Designing a minibinder against a Flavobacteriaceae HPt domain-containing protein

A helical phenylalanine sits at the centre of the site on this target, an HPt domain-containing protein from Flavobacteriaceae, with tyrosines and lysines around it. Its partner is a 73-residue minibinder. All structures and binding outcomes here are computed, not measured.

Target sequence, possibly one domain of the protein: MDLSFLEKFTGGDPLKMKKYIALYLDTATVLFNSIGEGIAAEDWEKVCANVHSLKPQITYMGLTNLSELLLKIEEKSKVQDTYSINEIFEQALVVHRQSKQVLEGYLET

Starting binder: SMAEKKKIFKKQKKLLRKNGLNVDAFDEKDDDNEEKLEMAVGFSRLILKSIIKDQNGGSEEEPDAMLDDLLAQ

This is the structural model for those sequences.
Amino acid sequence: MDLSFLEKFTGGDPLKMKKYIALYLDTATVLFNSIGEGIAAEDWEKVCANVHSLKPQITYMGLTNLSELLLKIEEKSKVQDTYSINEIFEQALVVHRQSKQVLEGYLET
Amino acid sequence: SMAEKKKIFKKQKKLLRKNGLNVDAFDEKDDDNEEKLEMAVGFSRLILKSIIKDQNGGSEEEPDAMLDDLLAQ
């Protein structure tokens, strides 16, 4: 995780940093839930759309590992590889929960 | 098209600057690649929607429509 973009973008202002970290956490939680629902329903167009919506935030929060997993989910959705998507999504949830814990630590400072 | 996305991003950057955000954080080459430009546009839209929502007292009502109007000018 690399917050250097956000630090430059906000000028290092602690209140702006916390605001946009909180915005990420709220938005990411909703989109991960929607991706999970799309996978369960085998609604691959919806999975791709939600992944596409989440990618800009993941990129600018510097979450490289999570970005790579989301790219794989998008690729597998296009060929409808359900088994691979479920396995990759479980990995993505682990990474998301780990990054969420770190980012919540930032909000408490 | 990239030309249209570049126009949108230029307007987004003006709005971000008005709200005290440092758009120099974006890579100067974000305009050179359609994928990078799309990421920057998508991120900027999310930030601007949050700013508009705060200005409307936290209402979820119409931030997308207000932003689309601002970017269309």

At the start, the target's Phe9 meets the binder's Leu16 in helix 1, Leu21, Asn22, Ala25 and Phe26 in the following loop, and Phe43 and Ile47 in helix 3. That helix also runs past the target's Leu23, Lys55, Pro56, Gln57 and Tyr60. Each design makes its swaps in the best binder so far, the incumbent.

1. Consider aspartate 31 to leucine with leucine 46 to tyrosine. The pair is predicted to help binding. In helix 3, Leu46 lies against the target's Gln57. Tyr46 keeps that contact, reaches Leu23 and Thr27, and hydrogen bonds to Thr27 and the Tyr24 backbone. Position 31, in helix 2, has no steady contact in either form, so the longer, hydroxyl-tipped ring is the likelier contributor, though neither swap is tested alone. Both are carried forward.

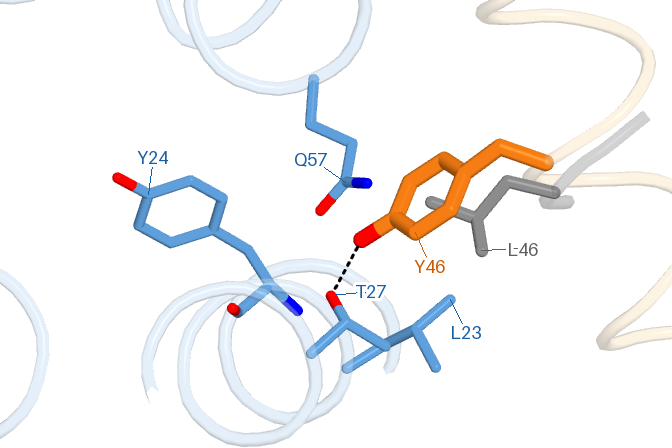
Leucine 46 to tyrosine, with the old side chain gray, the new one orange, and the target's Leu23, Tyr24, Thr27 and Gln57 blue. These views use one predicted model apiece and draw its polar contacts as dashes; the description keeps to bonds found in a majority of the models.

2. With alanine 25 to glycine and glutamate 38 to methionine in place, predicted binding is about the same as the incumbent's. Ala25 nestles against the target's Phe5, Lys8 and Phe9, whereas glycine, lacking the methyl group, only grazes Phe5 and Lys8. The binder's Phe26 also loses touch with Phe9, at no evident cost. Either residue at 38, in helix 3, just brushes the target's His52. The incumbent stays.

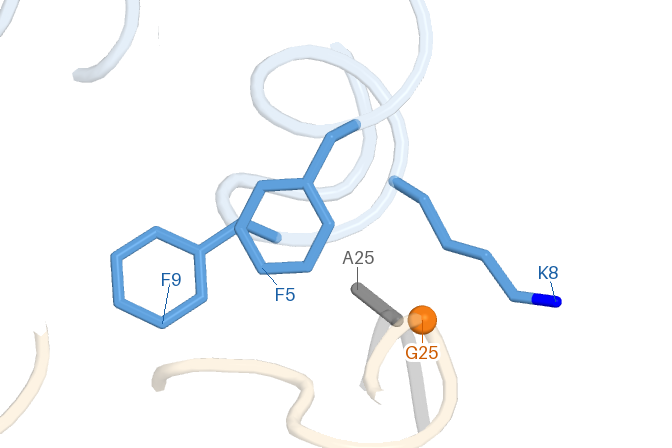
Alanine 25 to glycine beside the target's Phe5, Lys8 and Phe9.

3. For methionine 39 to aspartate with asparagine 56 to phenylalanine, both in helix 3, the predicted outcome is essentially unchanged affinity. Met39 rests on the target's Lys55 and Pro56. Asp39 keeps Pro56, hydrogen bonds to Thr59 and forms a salt bridge with Lys55, as the binder's Glu35 now does too. Binder position 56 makes no lasting contact either way. Neither swap is kept.

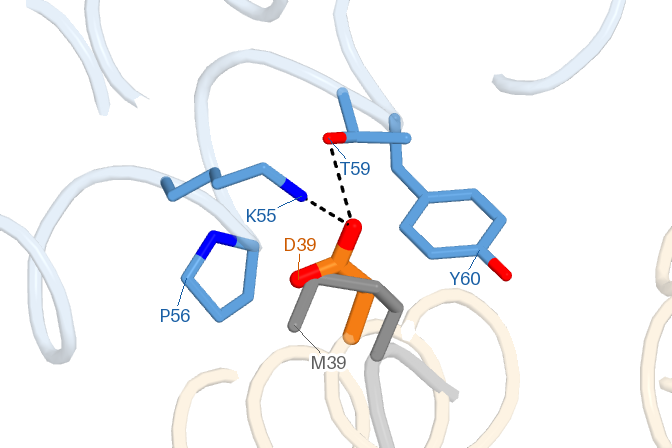
Methionine 39 to aspartate near the target's Lys55, Pro56, Thr59 and Tyr60.

4. Set glutamate 38 to aspartate plus methionine 39 to aspartate against the incumbent: the two designs are predicted to bind about equally. Asp39 again engages the target's Lys55, Pro56 and Thr59, and Glu35 again pairs with Lys55. The shorter Asp38 gives up a faint touch on His52, and the binder's Tyr46 loses its hydrogen bond to Thr27. Gains and losses may cancel, and the incumbent stands.

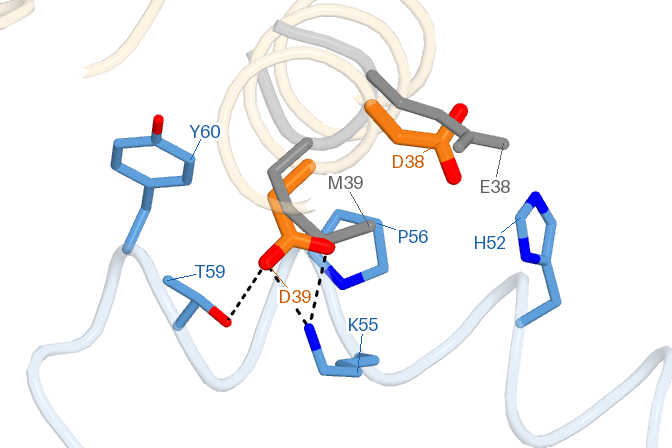
Methionine 39 and glutamate 38, each to aspartate, with the target's His52, Lys55, Pro56 and Thr59.

5. Here leucine 16 to phenylalanine and alanine 40 to valine are examined. Modelled binding is largely unaffected. Ring and leucine alike lean on the target's Phe9, while position 40, in helix 3, only skims Tyr60 before and after. The binder's Met39 gains contact with Thr59, but the enlarged side chains find no new partners. Neither is retained.

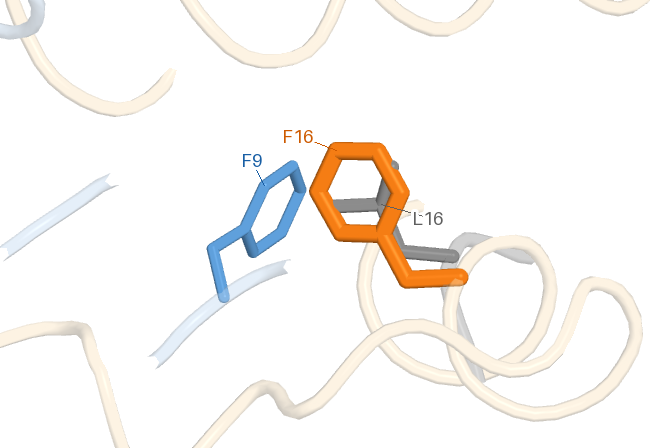
Leucine 16 to phenylalanine next to the target's Phe9.

6. Consider asparagine 22 to glycine with aspartate 24 to tyrosine. The pair is predicted to hurt binding severely. In the incumbent's loop, Asn22 lies on the target's Phe9 and hydrogen bonds to the backbone of Lys8 and Phe9, while the Asp24 backbone bonds to Lys8. The variant cannot be placed reliably, so its contacts are unknown. Glycine may loosen the loop, or tyrosine may crowd it. Both are dropped.

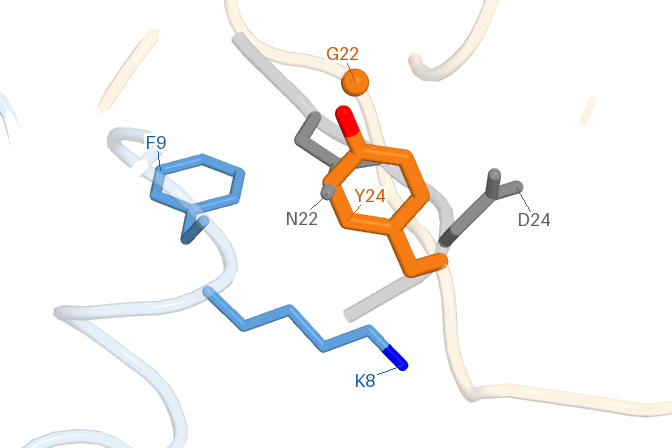
Aspartate 24 to tyrosine and asparagine 22 to glycine, laid onto the earlier design's pose by the target's Lys8 and Phe9.

7. With asparagine 22 to methionine and tyrosine 46 to threonine in place, computed binding roughly matches the incumbent's. Met22 loses the bond to the target's Lys8 but preserves the packing and backbone bond with Phe9. Thr46 touches and hydrogen bonds to Gln57 alone. The contacts do not explain why surrendering tyrosine's reach costs so little. The incumbent remains.

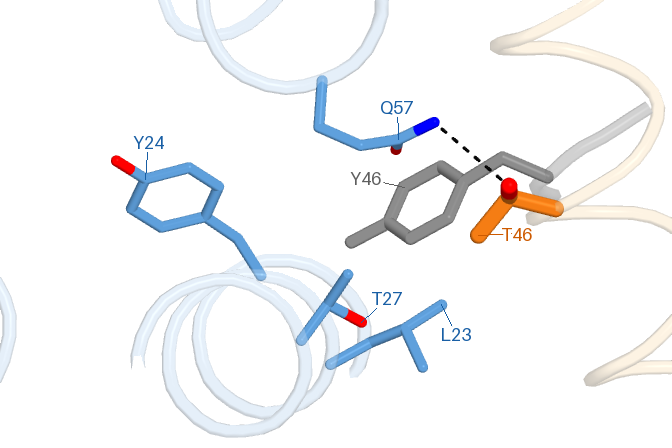
Tyrosine 46 to threonine among the target's Leu23, Tyr24, Thr27 and Gln57.

8. For leucine 21 to alanine with phenylalanine 26 to histidine, the predicted outcome is a loss of affinity. Leu21 spans the target's Phe9 and Tyr20, while alanine reaches only Phe9. Phe26 sits among Phe5, Phe9 and Tyr60, and the more polar histidine lets go of Phe9. Both swaps thin the loop's nonpolar cover over these rings, so either could be responsible. Neither is kept.

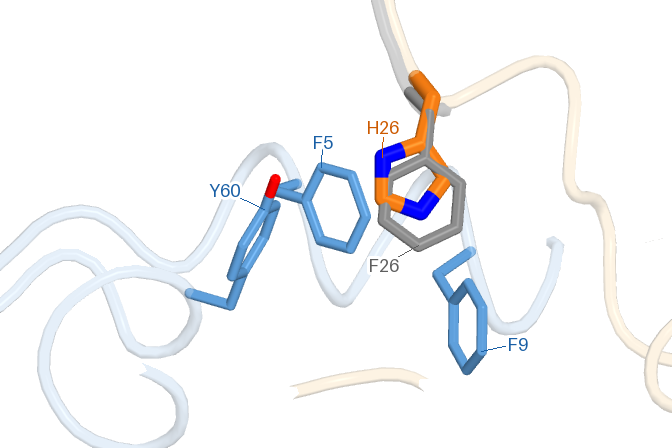
Phenylalanine 26 to histidine with the target's Phe5, Phe9 and Tyr60.

9. Set methionine 39 to aspartate plus proline 63 to leucine against the incumbent: the variant is predicted to bind more tightly. Where methionine offers only packing, Asp39 joins Glu35 in pairing with the target's Lys55, hydrogen bonds to Thr59, and rests on Pro56 and Thr59. Position 63 has no steady contact before or after. Removing proline might steady helix 4, but the contacts do not explain the advantage over designs 3 and 4, which share Asp39. Both swaps enter the incumbent.

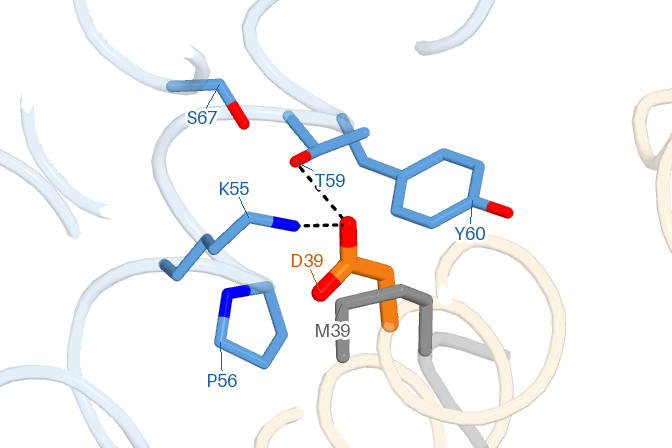
Methionine 39 to aspartate beside the target's Lys55, Pro56, Thr59, Tyr60 and Ser67.

10. Here phenylalanine 43 to glycine and tyrosine 46 to tryptophan are examined. Predicted binding is about unchanged. Phe43 contacts the target's Phe5, Phe9, Pro56 and Tyr60, whereas glycine scarcely reaches even Pro56 and Tyr60. Trp46 trades tyrosine's hydrogen bonds for packing across Leu23, Tyr24, Gln57, Tyr60 and Met61. Tyr60 also gains contact with the binder's Ile47 and hydrogen bonds to its backbone at Ala40 and Ser44. This rearrangement may compensate for the missing ring. The incumbent stays.

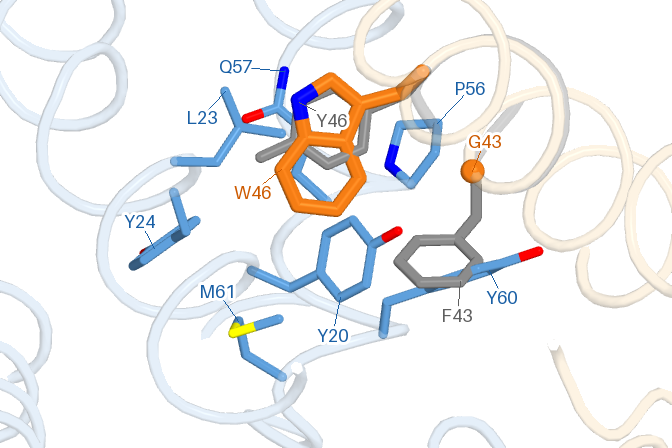
Tyrosine 46 to tryptophan and phenylalanine 43 to glycine among the target's Leu23, Tyr24, Pro56, Gln57, Tyr60 and Met61.

11. Consider alanine 25 to leucine with phenylalanine 26 to tyrosine. The pair is expected to hurt binding. Leu25 meets the same target residues as alanine, while Tyr26 retains the target's Phe5 and Tyr60 but loses Phe9. A hydroxyl may sit poorly in this aromatic cluster, or the bulkier leucine may shift the loop. Both are set aside.

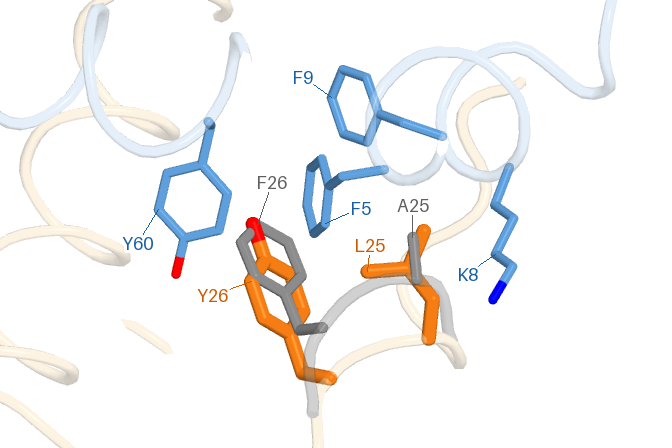
Alanine 25 to leucine and phenylalanine 26 to tyrosine by the target's Phe5, Lys8, Phe9 and Tyr60.

12. With phenylalanine 26 to glutamine and alanine 40 to leucine in place, predicted binding is far weaker than the incumbent's. Gln26 keeps only the target's Phe5, while Leu40, like alanine, rests on Tyr60. In the loop, Asn22 loses its bond to Lys8 and its packing against Phe9, and Ala25 leaves Phe5. New contacts from the binder's Val23 to Phe9 and Glu38 to His52 do not compensate. The ring at 26 plausibly seats the whole loop. The incumbent stands.

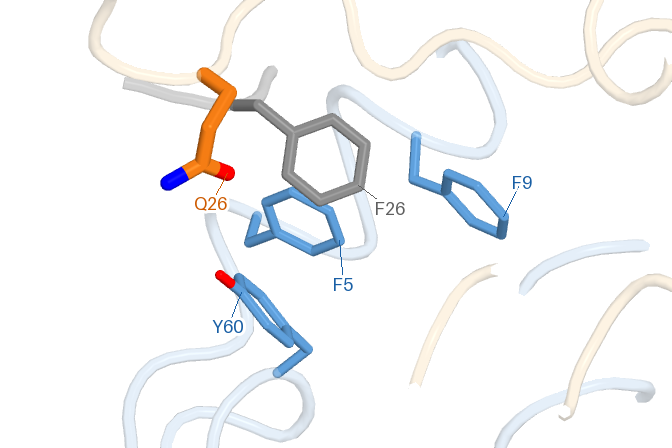
Phenylalanine 26 to glutamine near the target's Phe5, Phe9 and Tyr60.

13. For glutamate 38 to arginine with phenylalanine 43 to glutamine, the predicted outcome is no real change in affinity. Where glutamate merely brushes the target's His52, Arg38 lies against it, hydrogen bonds to it and forms a salt bridge with Glu74. Gln43 keeps Pro56 and Tyr60 and bonds to the Gln57 backbone, but loses Phe5 and Phe9. The binder's Phe26 leaves Phe9 too. Polar gains may balance nonpolar losses, and neither swap is adopted.

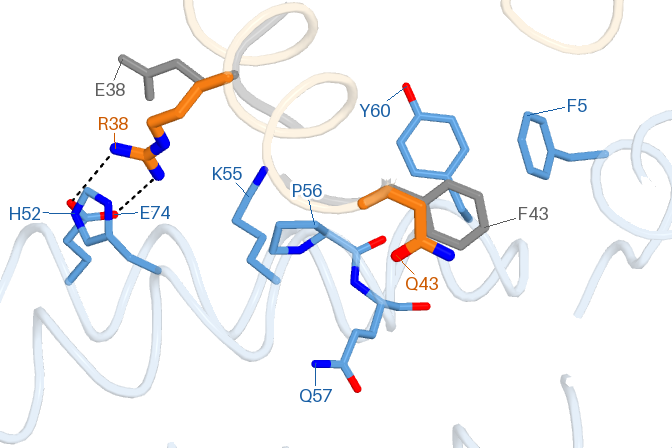
Phenylalanine 43 to glutamine and glutamate 38 to arginine with the target's Phe5, His52, Pro56, Gln57, Tyr60 and Glu74.

14. Set alanine 25 to leucine plus phenylalanine 26 to proline against the incumbent: the variant is predicted to bind far more weakly. Leu25 leaves the target's Phe5, Lys8 and Phe9 and only grazes Tyr60, while Pro26 holds none of phenylalanine's contacts. The binder's Val23 moves onto Phe9, but Asn22 loses its packing there and its bond to Lys8. Design 11 also carries Leu25 and suffers less, which points to proline, with its constrained backbone and no aromatic ring. Both swaps are dropped.

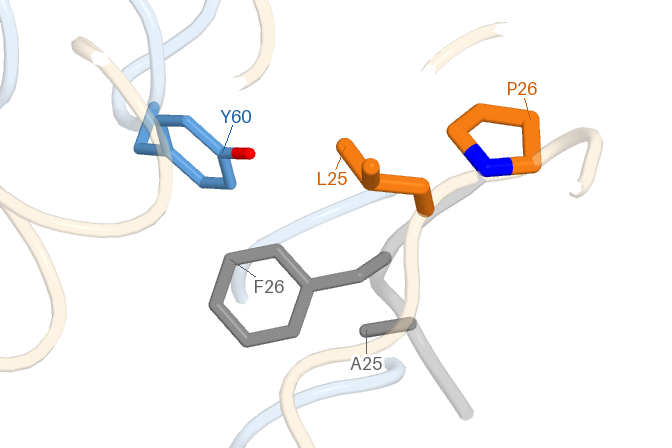
Alanine 25 to leucine and phenylalanine 26 to proline near the target's Tyr60, with the old binder laid onto the new pose.

15. Here asparagine 22 to tryptophan and tyrosine 46 to phenylalanine are examined. Computed binding is essentially unaffected. Trp22 loses the bond to the target's Lys8, keeps the backbone bond and packing with Phe9, and adds Gly11. Phe46 forfeits tyrosine's hydrogen bonds but still covers Leu23, Thr27 and Gln57. The hydroxyl appears dispensable, unless tryptophan masks its loss. The incumbent remains.

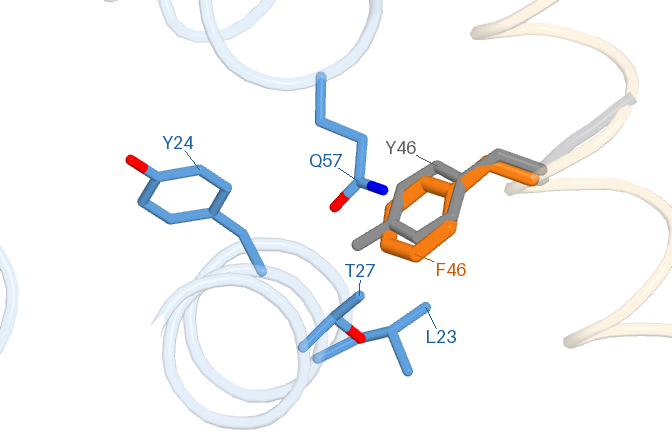
Tyrosine 46 to phenylalanine beside the target's Leu23, Tyr24, Thr27 and Gln57.

16. Consider leucine 21 to valine with phenylalanine 43 to alanine. The pair is predicted to hurt binding. Val21 still touches the target's Phe9, but Ala43 keeps only Pro56 and Tyr60, and the binder's Leu16 slips off Phe9. Tyr46 gains a hydrogen bond to the target's Leu23 backbone. Since designs 10 and 13 tolerate losing Phe43, the cause may be the shorter residue at 21 or the lack of a compensating swap. Neither change is kept.

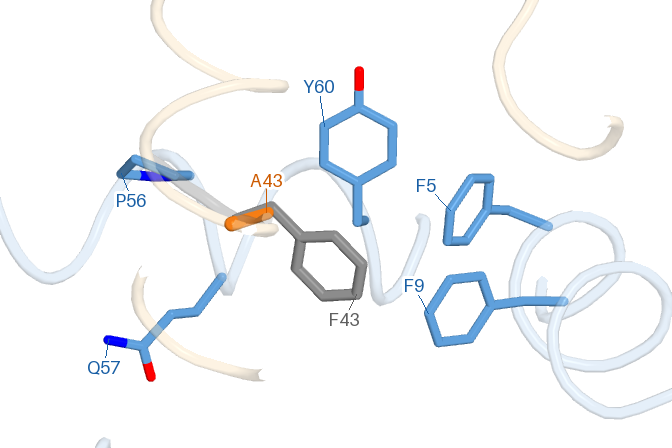
Phenylalanine 43 to alanine among the target's Phe5, Phe9, Pro56, Gln57 and Tyr60.

The best binder overall is design 9, which carries Leu31, Asp39, Tyr46 and Leu63. Its interface is confidently modelled, and it is predicted to bind far better than the start.

Final binder: SMAEKKKIFKKQKKLLRKNGLNVDAFDEKDLDNEEKLEDAVGFSRYILKSIIKDQNGGSEEELDAMLDDLLAQ

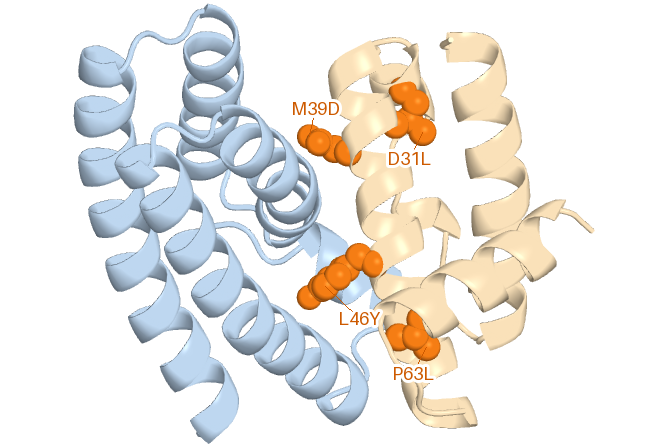
The final complex, with the target pale blue, the binder pale orange and the side chains that differ from the start as orange spheres.

The predictions favor nonpolar cover over the target's Phe5, Phe9 and Tyr60, supplied by a loop with phenylalanine at 26 and leucine at 21 and supported by Leu16, Phe43 and Ile47. Position 22 accepts varied side chains where its backbone bond to Phe9 survives, and small residues suit 25. On helix 3, they favor Glu35 and Asp39 facing the target's Lys55, although aspartate does not improve every design. Tyrosine at 46 reaches toward Leu23 and Thr27, but phenylalanine, tryptophan and even threonine hold level in the pairings tried.

Because the swaps come in pairs, the warnings are inferences. The predictions argue against polar residues or proline at 26, shorter side chains at 21, leucine at 25, glycine at 22 combined with tyrosine at 24, and removing the ring at 43 without compensation nearby.